The target is an M23 family peptidase from Microbacteriaceae: MHRPSPLRQITTRRARILRVLFITVLIGSTNLMTAPHVSGEPGGWRWPVEASPQVTRPFALDTPYGPGHRGIDIAAEPGSEVVAPAAGVVRFSGFVVDRPVLSIQHADGALTSYEPVVSDLHPGAPVLAGQRIGTLSPDHRHTPEGALHVGLRQEGAYLDPAPYFDALRPRAAVLLPLYR

The starting binder is a nanobody, numbered sequentially along its chain: QVQLQESGGGLVQAGGSLRLSCAASERLSDLDAMGWFRQGPGKEREFAAAIDLFDGSTYYADSVKGRFTISRDNDKNTVYLQMNSLKPDDTAVYYCAAALILREDVVYNEKAYQYWGQGTQVTVSS

Every structure here is computed, and every effect comes from a model's assessment of the interface rather than from measurement.

## Step 1: S57→K

Does S57→K strengthen predicted binding? The binder's S57, in CDR2, has no steady contact with the target.

Yes, predicted binding strengthens, and this variant becomes the parent. K57 makes no steady contact either, but the pose shifts: the binder's S29 backbone gains a hydrogen bond to target R153, while its F54 leaves target G156. Any benefit from the lysine seems indirect.

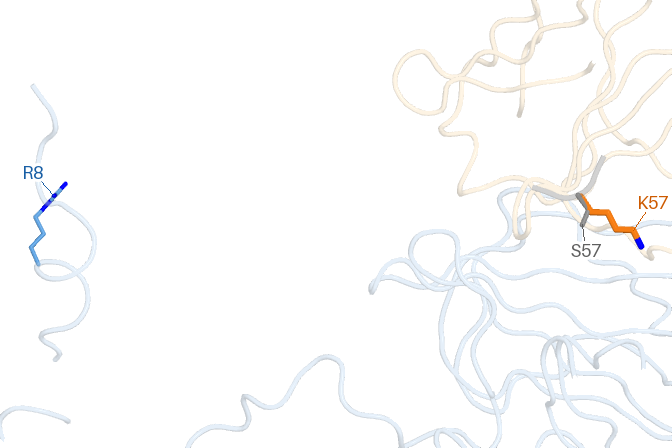
S57→K near target R8, with the old side chain gray, the new one orange and target residues blue. Dashes in these pictures mark polar contacts in a single prediction; the text counts only contacts that most of the models share.

## Step 2: I101→A and V106→A

Is the variant with I101→A and V106→A expected to be a stronger binder? In CDR3, I101 rests against target V101 and S103, and V106 against target V97.

Yes, it is predicted to be far stronger, and both replacements carry forward. A101 packs on target F92, while A106 only grazes V97. In a shifted pose, target R91 trades the binder's E26 for D30 and D32, and binder D52 hydrogen-bonds to target Y158. Trimming the loop may let the nanobody seat better, though neither replacement is tested alone.

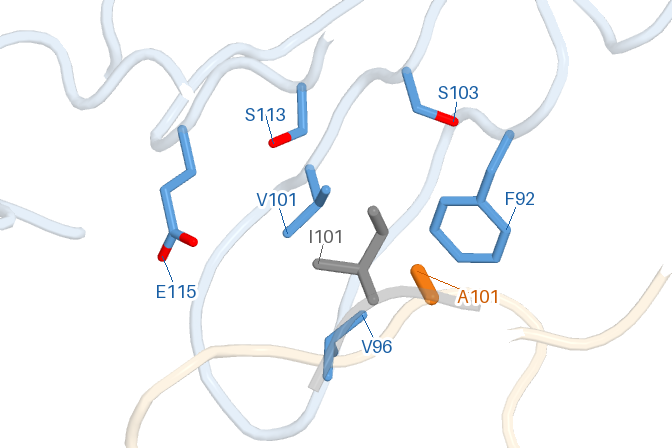
I101→A among target F92, V96, V101 and S103.

## Step 3: D30→E, A106→V and Y108→S

Which is predicted to bind more tightly, the parent or a variant with D30→E, A106→V and Y108→S? The backbone of D30, in CDR1, hydrogen-bonds to target R91; A106 grazes target V97, and Y108 has no steady partner.

The prediction favors the variant, which becomes the parent. E30 keeps the backbone bond, S108 stays out of contact, and V106 packs on V97 again, although binder D105 loses its salt bridge to target R99. The restored hydrophobic contact is a plausible contributor, but the credit cannot be divided.

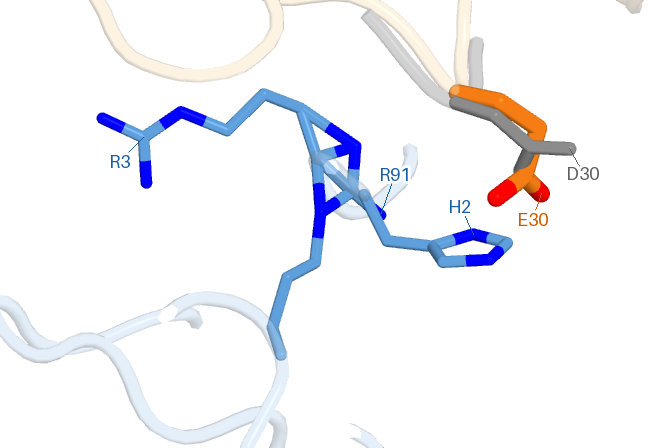
D30→E beside target R91.

## Step 4: E104→V and A112→Y

Do E104→V and A112→Y tighten modelled binding? In CDR3, E104 lies against target R70 and forms a salt bridge with it, while A112 just brushes target V97.

No, predicted binding gets much weaker, and the parent stays. Y112 packs on target V96, but V104 has no steady contact, and the shifted pose breaks binder Y59's hydrogen bond to R70. The new packing probably cannot repay the polar contacts lost around that arginine.

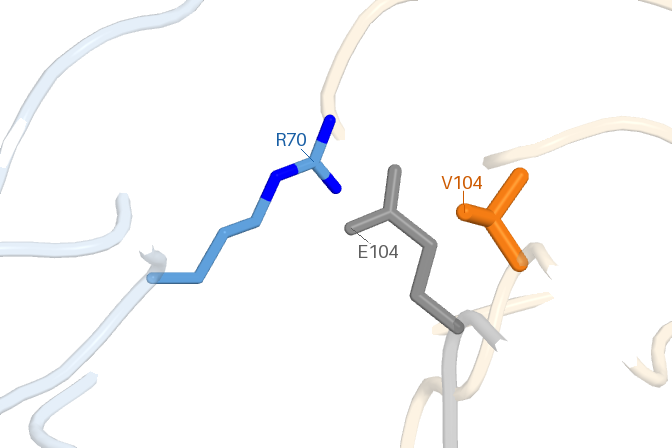
E104→V beside target R70.

## Step 5: L102→T, R103→H and Q114→S

Are L102→T, R103→H and Q114→S expected to make a stronger binder? L102 lightly touches target R70 and Y158, and Q114 has no steady contact. R103 packs on target V96, R99 and V101, hydrogen-bonds to the V96 backbone, and forms salt bridges with target D98 and E115.

No, the variant is predicted to be far weaker and is dropped. H103 hydrogen-bonds to V96 and E115 without salt bridges, T102 grazes V96, and S114 remains unpaired. The pose shifts and binder E104 leaves R70, so the cost may lie in a displaced CDR3.

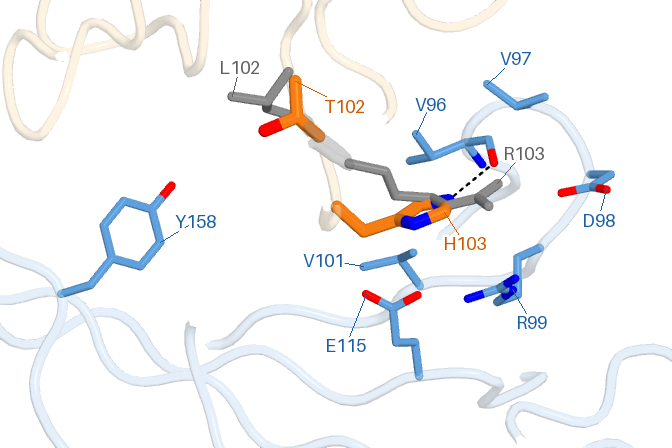
R103→H and L102→T near target V96, D98, R99 and E115.

## Step 6: L28→F, E30→D and R103→P

How does a variant with L28→F, E30→D and R103→P compare with the parent? L28 has no steady contact, E30's backbone bonds to target R91, and R103 has its salt bridges but sits near the like-charged target R99.

They look equivalent in the model, so the parent stays. F28 finds no partner, D30 keeps the backbone bond, and P103 still packs on target V96, R99 and V101. Binder E104 swaps its salt bridge with target R70 for a hydrogen bond to that residue's backbone. R103's salt bridges appear dispensable, perhaps because repulsion from R99 offsets them.

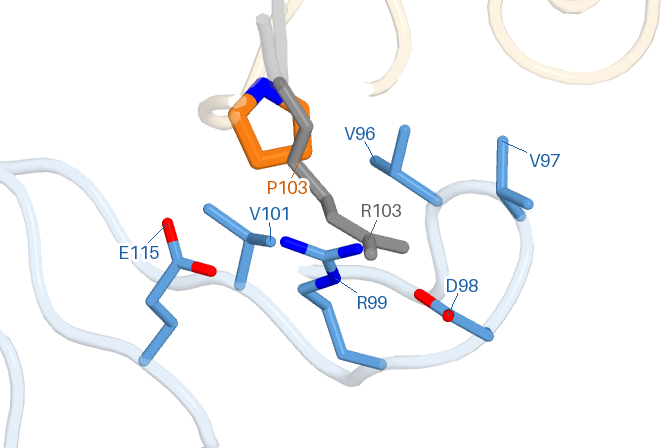
R103→P near target V96, D98, R99 and E115.

## Step 7: F54→L, A101→D and V106→Y

Do F54→L, A101→D and V106→Y strengthen computed binding? F54, in CDR2, packs against target R153, Q154, G156 and A157. A101 sits on target F92, and V106 on target V97.

No, the prediction is far worse, and the parent stays. The model cannot place this variant reliably, so its contacts are unknown. Losing an aromatic face, putting a charge against F92 or crowding V97 could each be responsible.

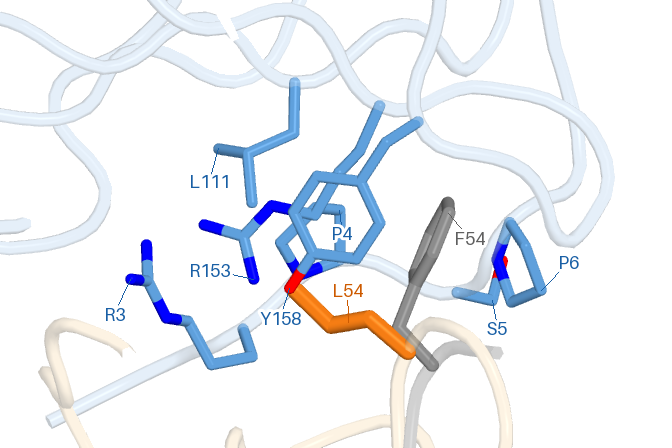
F54→L, laid onto the parent's pose, near target L111, R153 and Y158.

## Step 8: E30→R and L100→Q

Is the variant with E30→R and L100→Q modelled as a stronger binder? E30 offers its backbone to target R91, and L100, in CDR3, packs on target F92.

No, it is predicted to be weaker and is set aside. R30 hardly reaches R91, Q100 stays on F92, and binder E104 loses its salt bridge to target R70. A positive charge near R91 and a polar amide against an aromatic ring are both plausible liabilities.

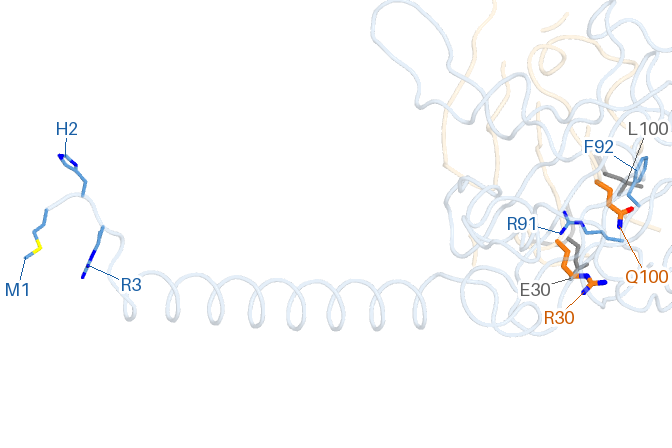
E30→R and L100→Q beside target R91 and F92.

## Step 9: A33→G and R103→P

Which is expected to bind more tightly, the parent or a variant with A33→G and R103→P? A33, in CDR1, has no steady contact, while R103 still lies across target V96, D98, R99, V101 and E115.

The variant comes out ahead in the prediction, and both replacements carry forward. G33 has no steady contact and P103 packs only on V96, but binder D105 regains its salt bridge to target R99. Removing the arginine may make that pairing easier. Since proline brought no net gain with different companions in step 6, glycine may matter too.

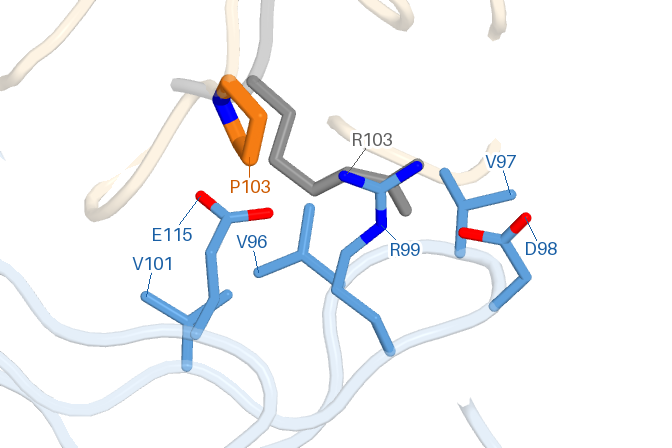
R103→P with target V96, D98, R99, V101 and E115.

## Step 10: D55→S and L100→I

Do D55→S and L100→I strengthen predicted binding? D55, in CDR2, forms a salt bridge with target R70 and packs on target Y158; L100 rests on target F92.

No, modelled binding gets much weaker, and the parent stays. I100 still packs on F92, while S55 turns to target Y65. The binder's D52 also loses its salt bridge to R70, and its K57 loses one to target D62. Removing one acid seems to unsettle the surrounding charge network, though isoleucine may share the blame.

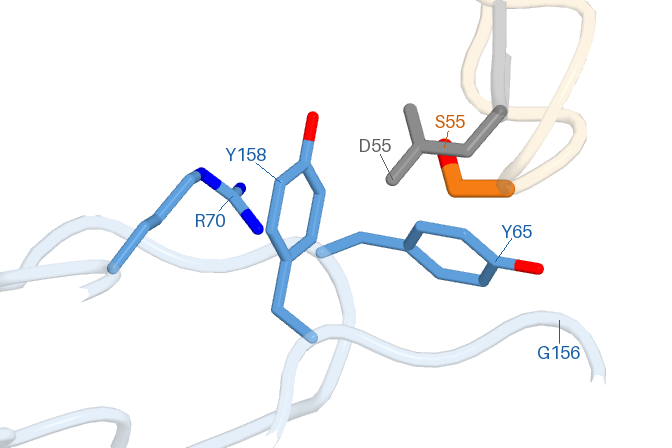
D55→S near target Y65, R70 and Y158.

## Step 11: D52→W and E104→W

Are D52→W and E104→W expected to give a stronger binder? Both acids form salt bridges with target R70, and D52 also hydrogen-bonds to and packs on target Y158.

No, the variant is predicted to be far weaker and is dropped. W104 packs on R70, W52 finds no steady contact, and the shifted pose costs binder D32 its salt bridge to target R91. An aromatic ring can stack on arginine, but here that appears a poor substitute for two carboxylates.

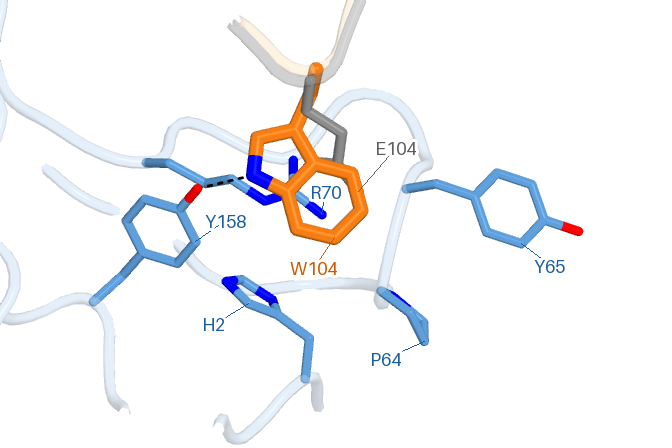
E104→W near target Y65, R70 and Y158, with the parent laid onto the new pose.

## Step 12: E30→D

Which is predicted to bind more tightly, the E30→D variant or the parent? E30 meets target R91 through a backbone hydrogen bond.

Neither; the predictions are about equal, and E30 stays. D30 only brushes R91, which suggests that neither the hydrogen bond nor the acid's length counts for much. By extension, D30→E probably did little in step 3.

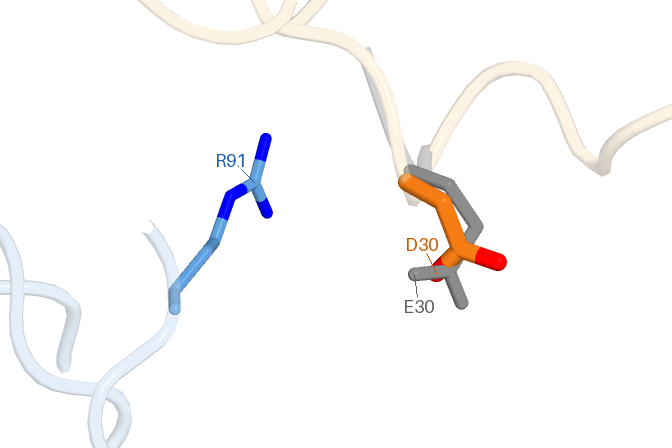
E30→D beside target R91.

## Step 13: D55→S and L100→M

Does D55→S strengthen modelled binding when paired with L100→M? In the parent, D55 engages target R70 and Y158, and L100 lies on target F92.

No, predicted binding falls sharply, and the parent stays. M100 packs on F92 and S55 on Y158, but the salt bridge from position 55 is gone. That loss is shared with step 10, making it the likeliest cause, although both steps also remove the leucine.

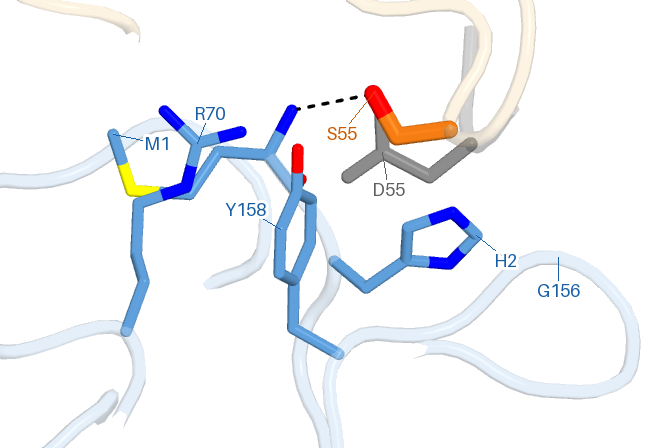
D55→S near target R70, G156 and Y158.

## Step 14: D52→H, Y59→S and A112→R

Is a variant with D52→H, Y59→S and A112→R expected to be a stronger binder? D52 engages target R70 and Y158, Y59 hydrogen-bonds to R70, and A112 grazes target V96 and V97.

No, it fares far worse in the prediction and is discarded. No dependable pose emerges. Removing two of R70's partners is a likely cause, and a long, charged side chain may also suit the valines poorly.

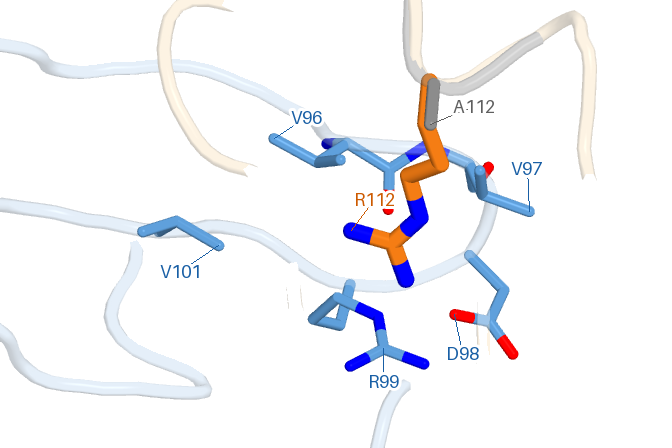
A112→R, laid onto the parent's pose, near target V96, V97 and R99.

## Step 15: E104→D and D105→Q

Which is predicted to hold the target more tightly, the parent or a variant with E104→D and D105→Q? E104 forms a salt bridge with target R70, and D105 with target R99.

The parent leads by a wide predicted margin, and is kept. D104 only skims the two arginines, and Q105 skims R99. Aspartate is probably too short to reach R70 well, while glutamine lacks the charge for a salt bridge.

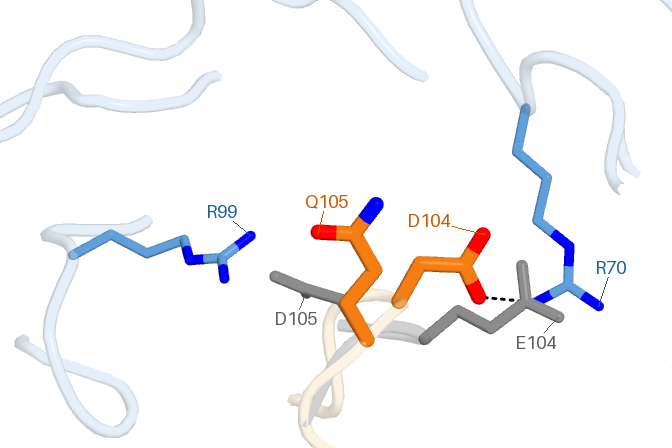
E104→D and D105→Q beside target R70 and R99, with the parent laid onto the new pose.

## Step 16: L31→F, D32→F and D52→A

Do L31→F, D32→F and D52→A strengthen computed binding? In CDR1, L31 brushes target R91, and D32 forms salt bridges with target R91 and R153. D52 engages target R70 and Y158.

No, the predicted result is far worse, and the parent stays. The model finds no convincing placement, plausibly because three target arginines lose an acidic partner at once.

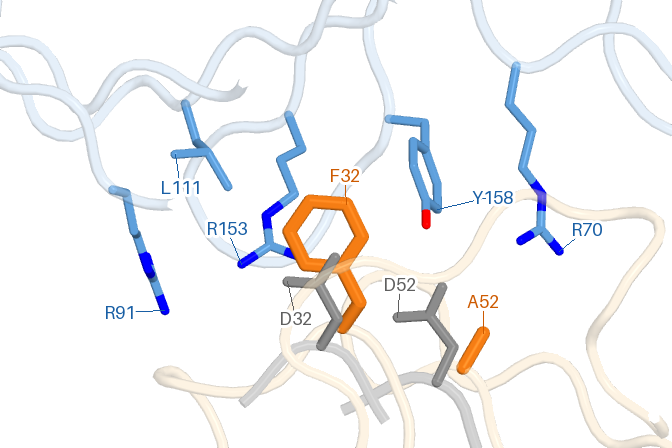
D32→F and D52→A near target R70, R91, R153 and Y158.

## Step 17: L31→F and D52→S

Are L31→F and D52→S expected to make a stronger binder? L31 makes only light contact with target R91, whereas D52 ties target R70 and Y158 together.

No, the variant is predicted to be weaker and is dropped. F31 still just brushes R91, S52 has no steady contact, and binder D55 loses both R70 and Y158. D52 may therefore help position its neighbor. The milder loss than in step 16 hints that D32 matters too, though position 52 also differs.

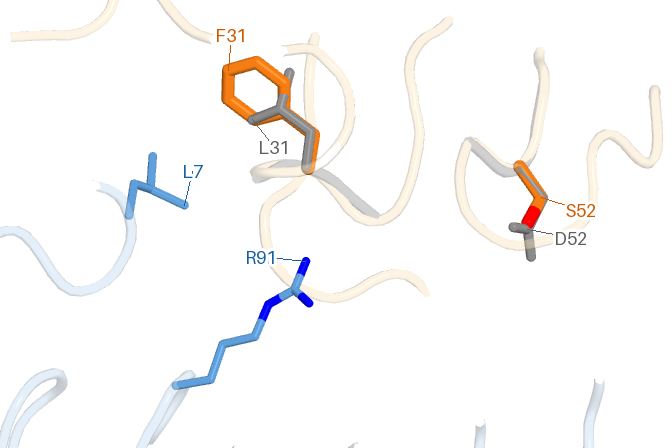
D52→S and L31→F, with target L7 and R91 drawn and the parent laid onto the new pose.

## What the target wants

The best design comes from step 9 and carries D30→E, A33→G, S57→K, I101→A, R103→P and Y108→S. Its modelled interface is confident, and it is predicted to bind far better than the start: QVQLQESGGGLVQAGGSLRLSCAASERLSELDGMGWFRQGPGKEREFAAAIDLFDGKTYYADSVKGRFTISRDNDKNTVYLQMNSLKPDDTAVYYCAAALALPEDVVSNEKAYQYWGQGTQVTVSS

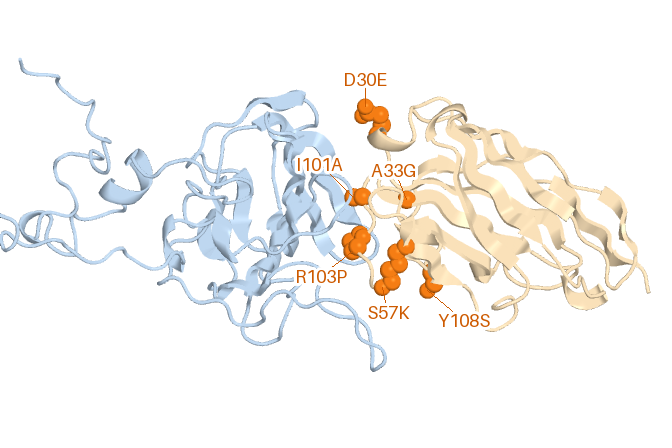
The final complex, with the target pale blue, the binder pale orange and side chains that differ from the start as orange spheres.

The predictions favor acids facing the target's arginines. Target R70 gathers the binder's D52, D55 and E104, along with a hydrogen bond from Y59. Binder D32 pairs with target R91 and R153, and binder D105 with target R99. Position 30 accepts either acid.

Among the nonpolar contacts, they favor the binder's F54 against target R153 and its neighbors, and compact CDR3 side chains: L100 and A101 on target F92, P103 on target V96, and V106 on target V97.

They disfavor neutralizing the acids that form salt bridges, shortening E104, putting polar groups against F92, or enlarging A112. Those replacements were all tested alongside others, so the overall pattern is firmer than any single rule.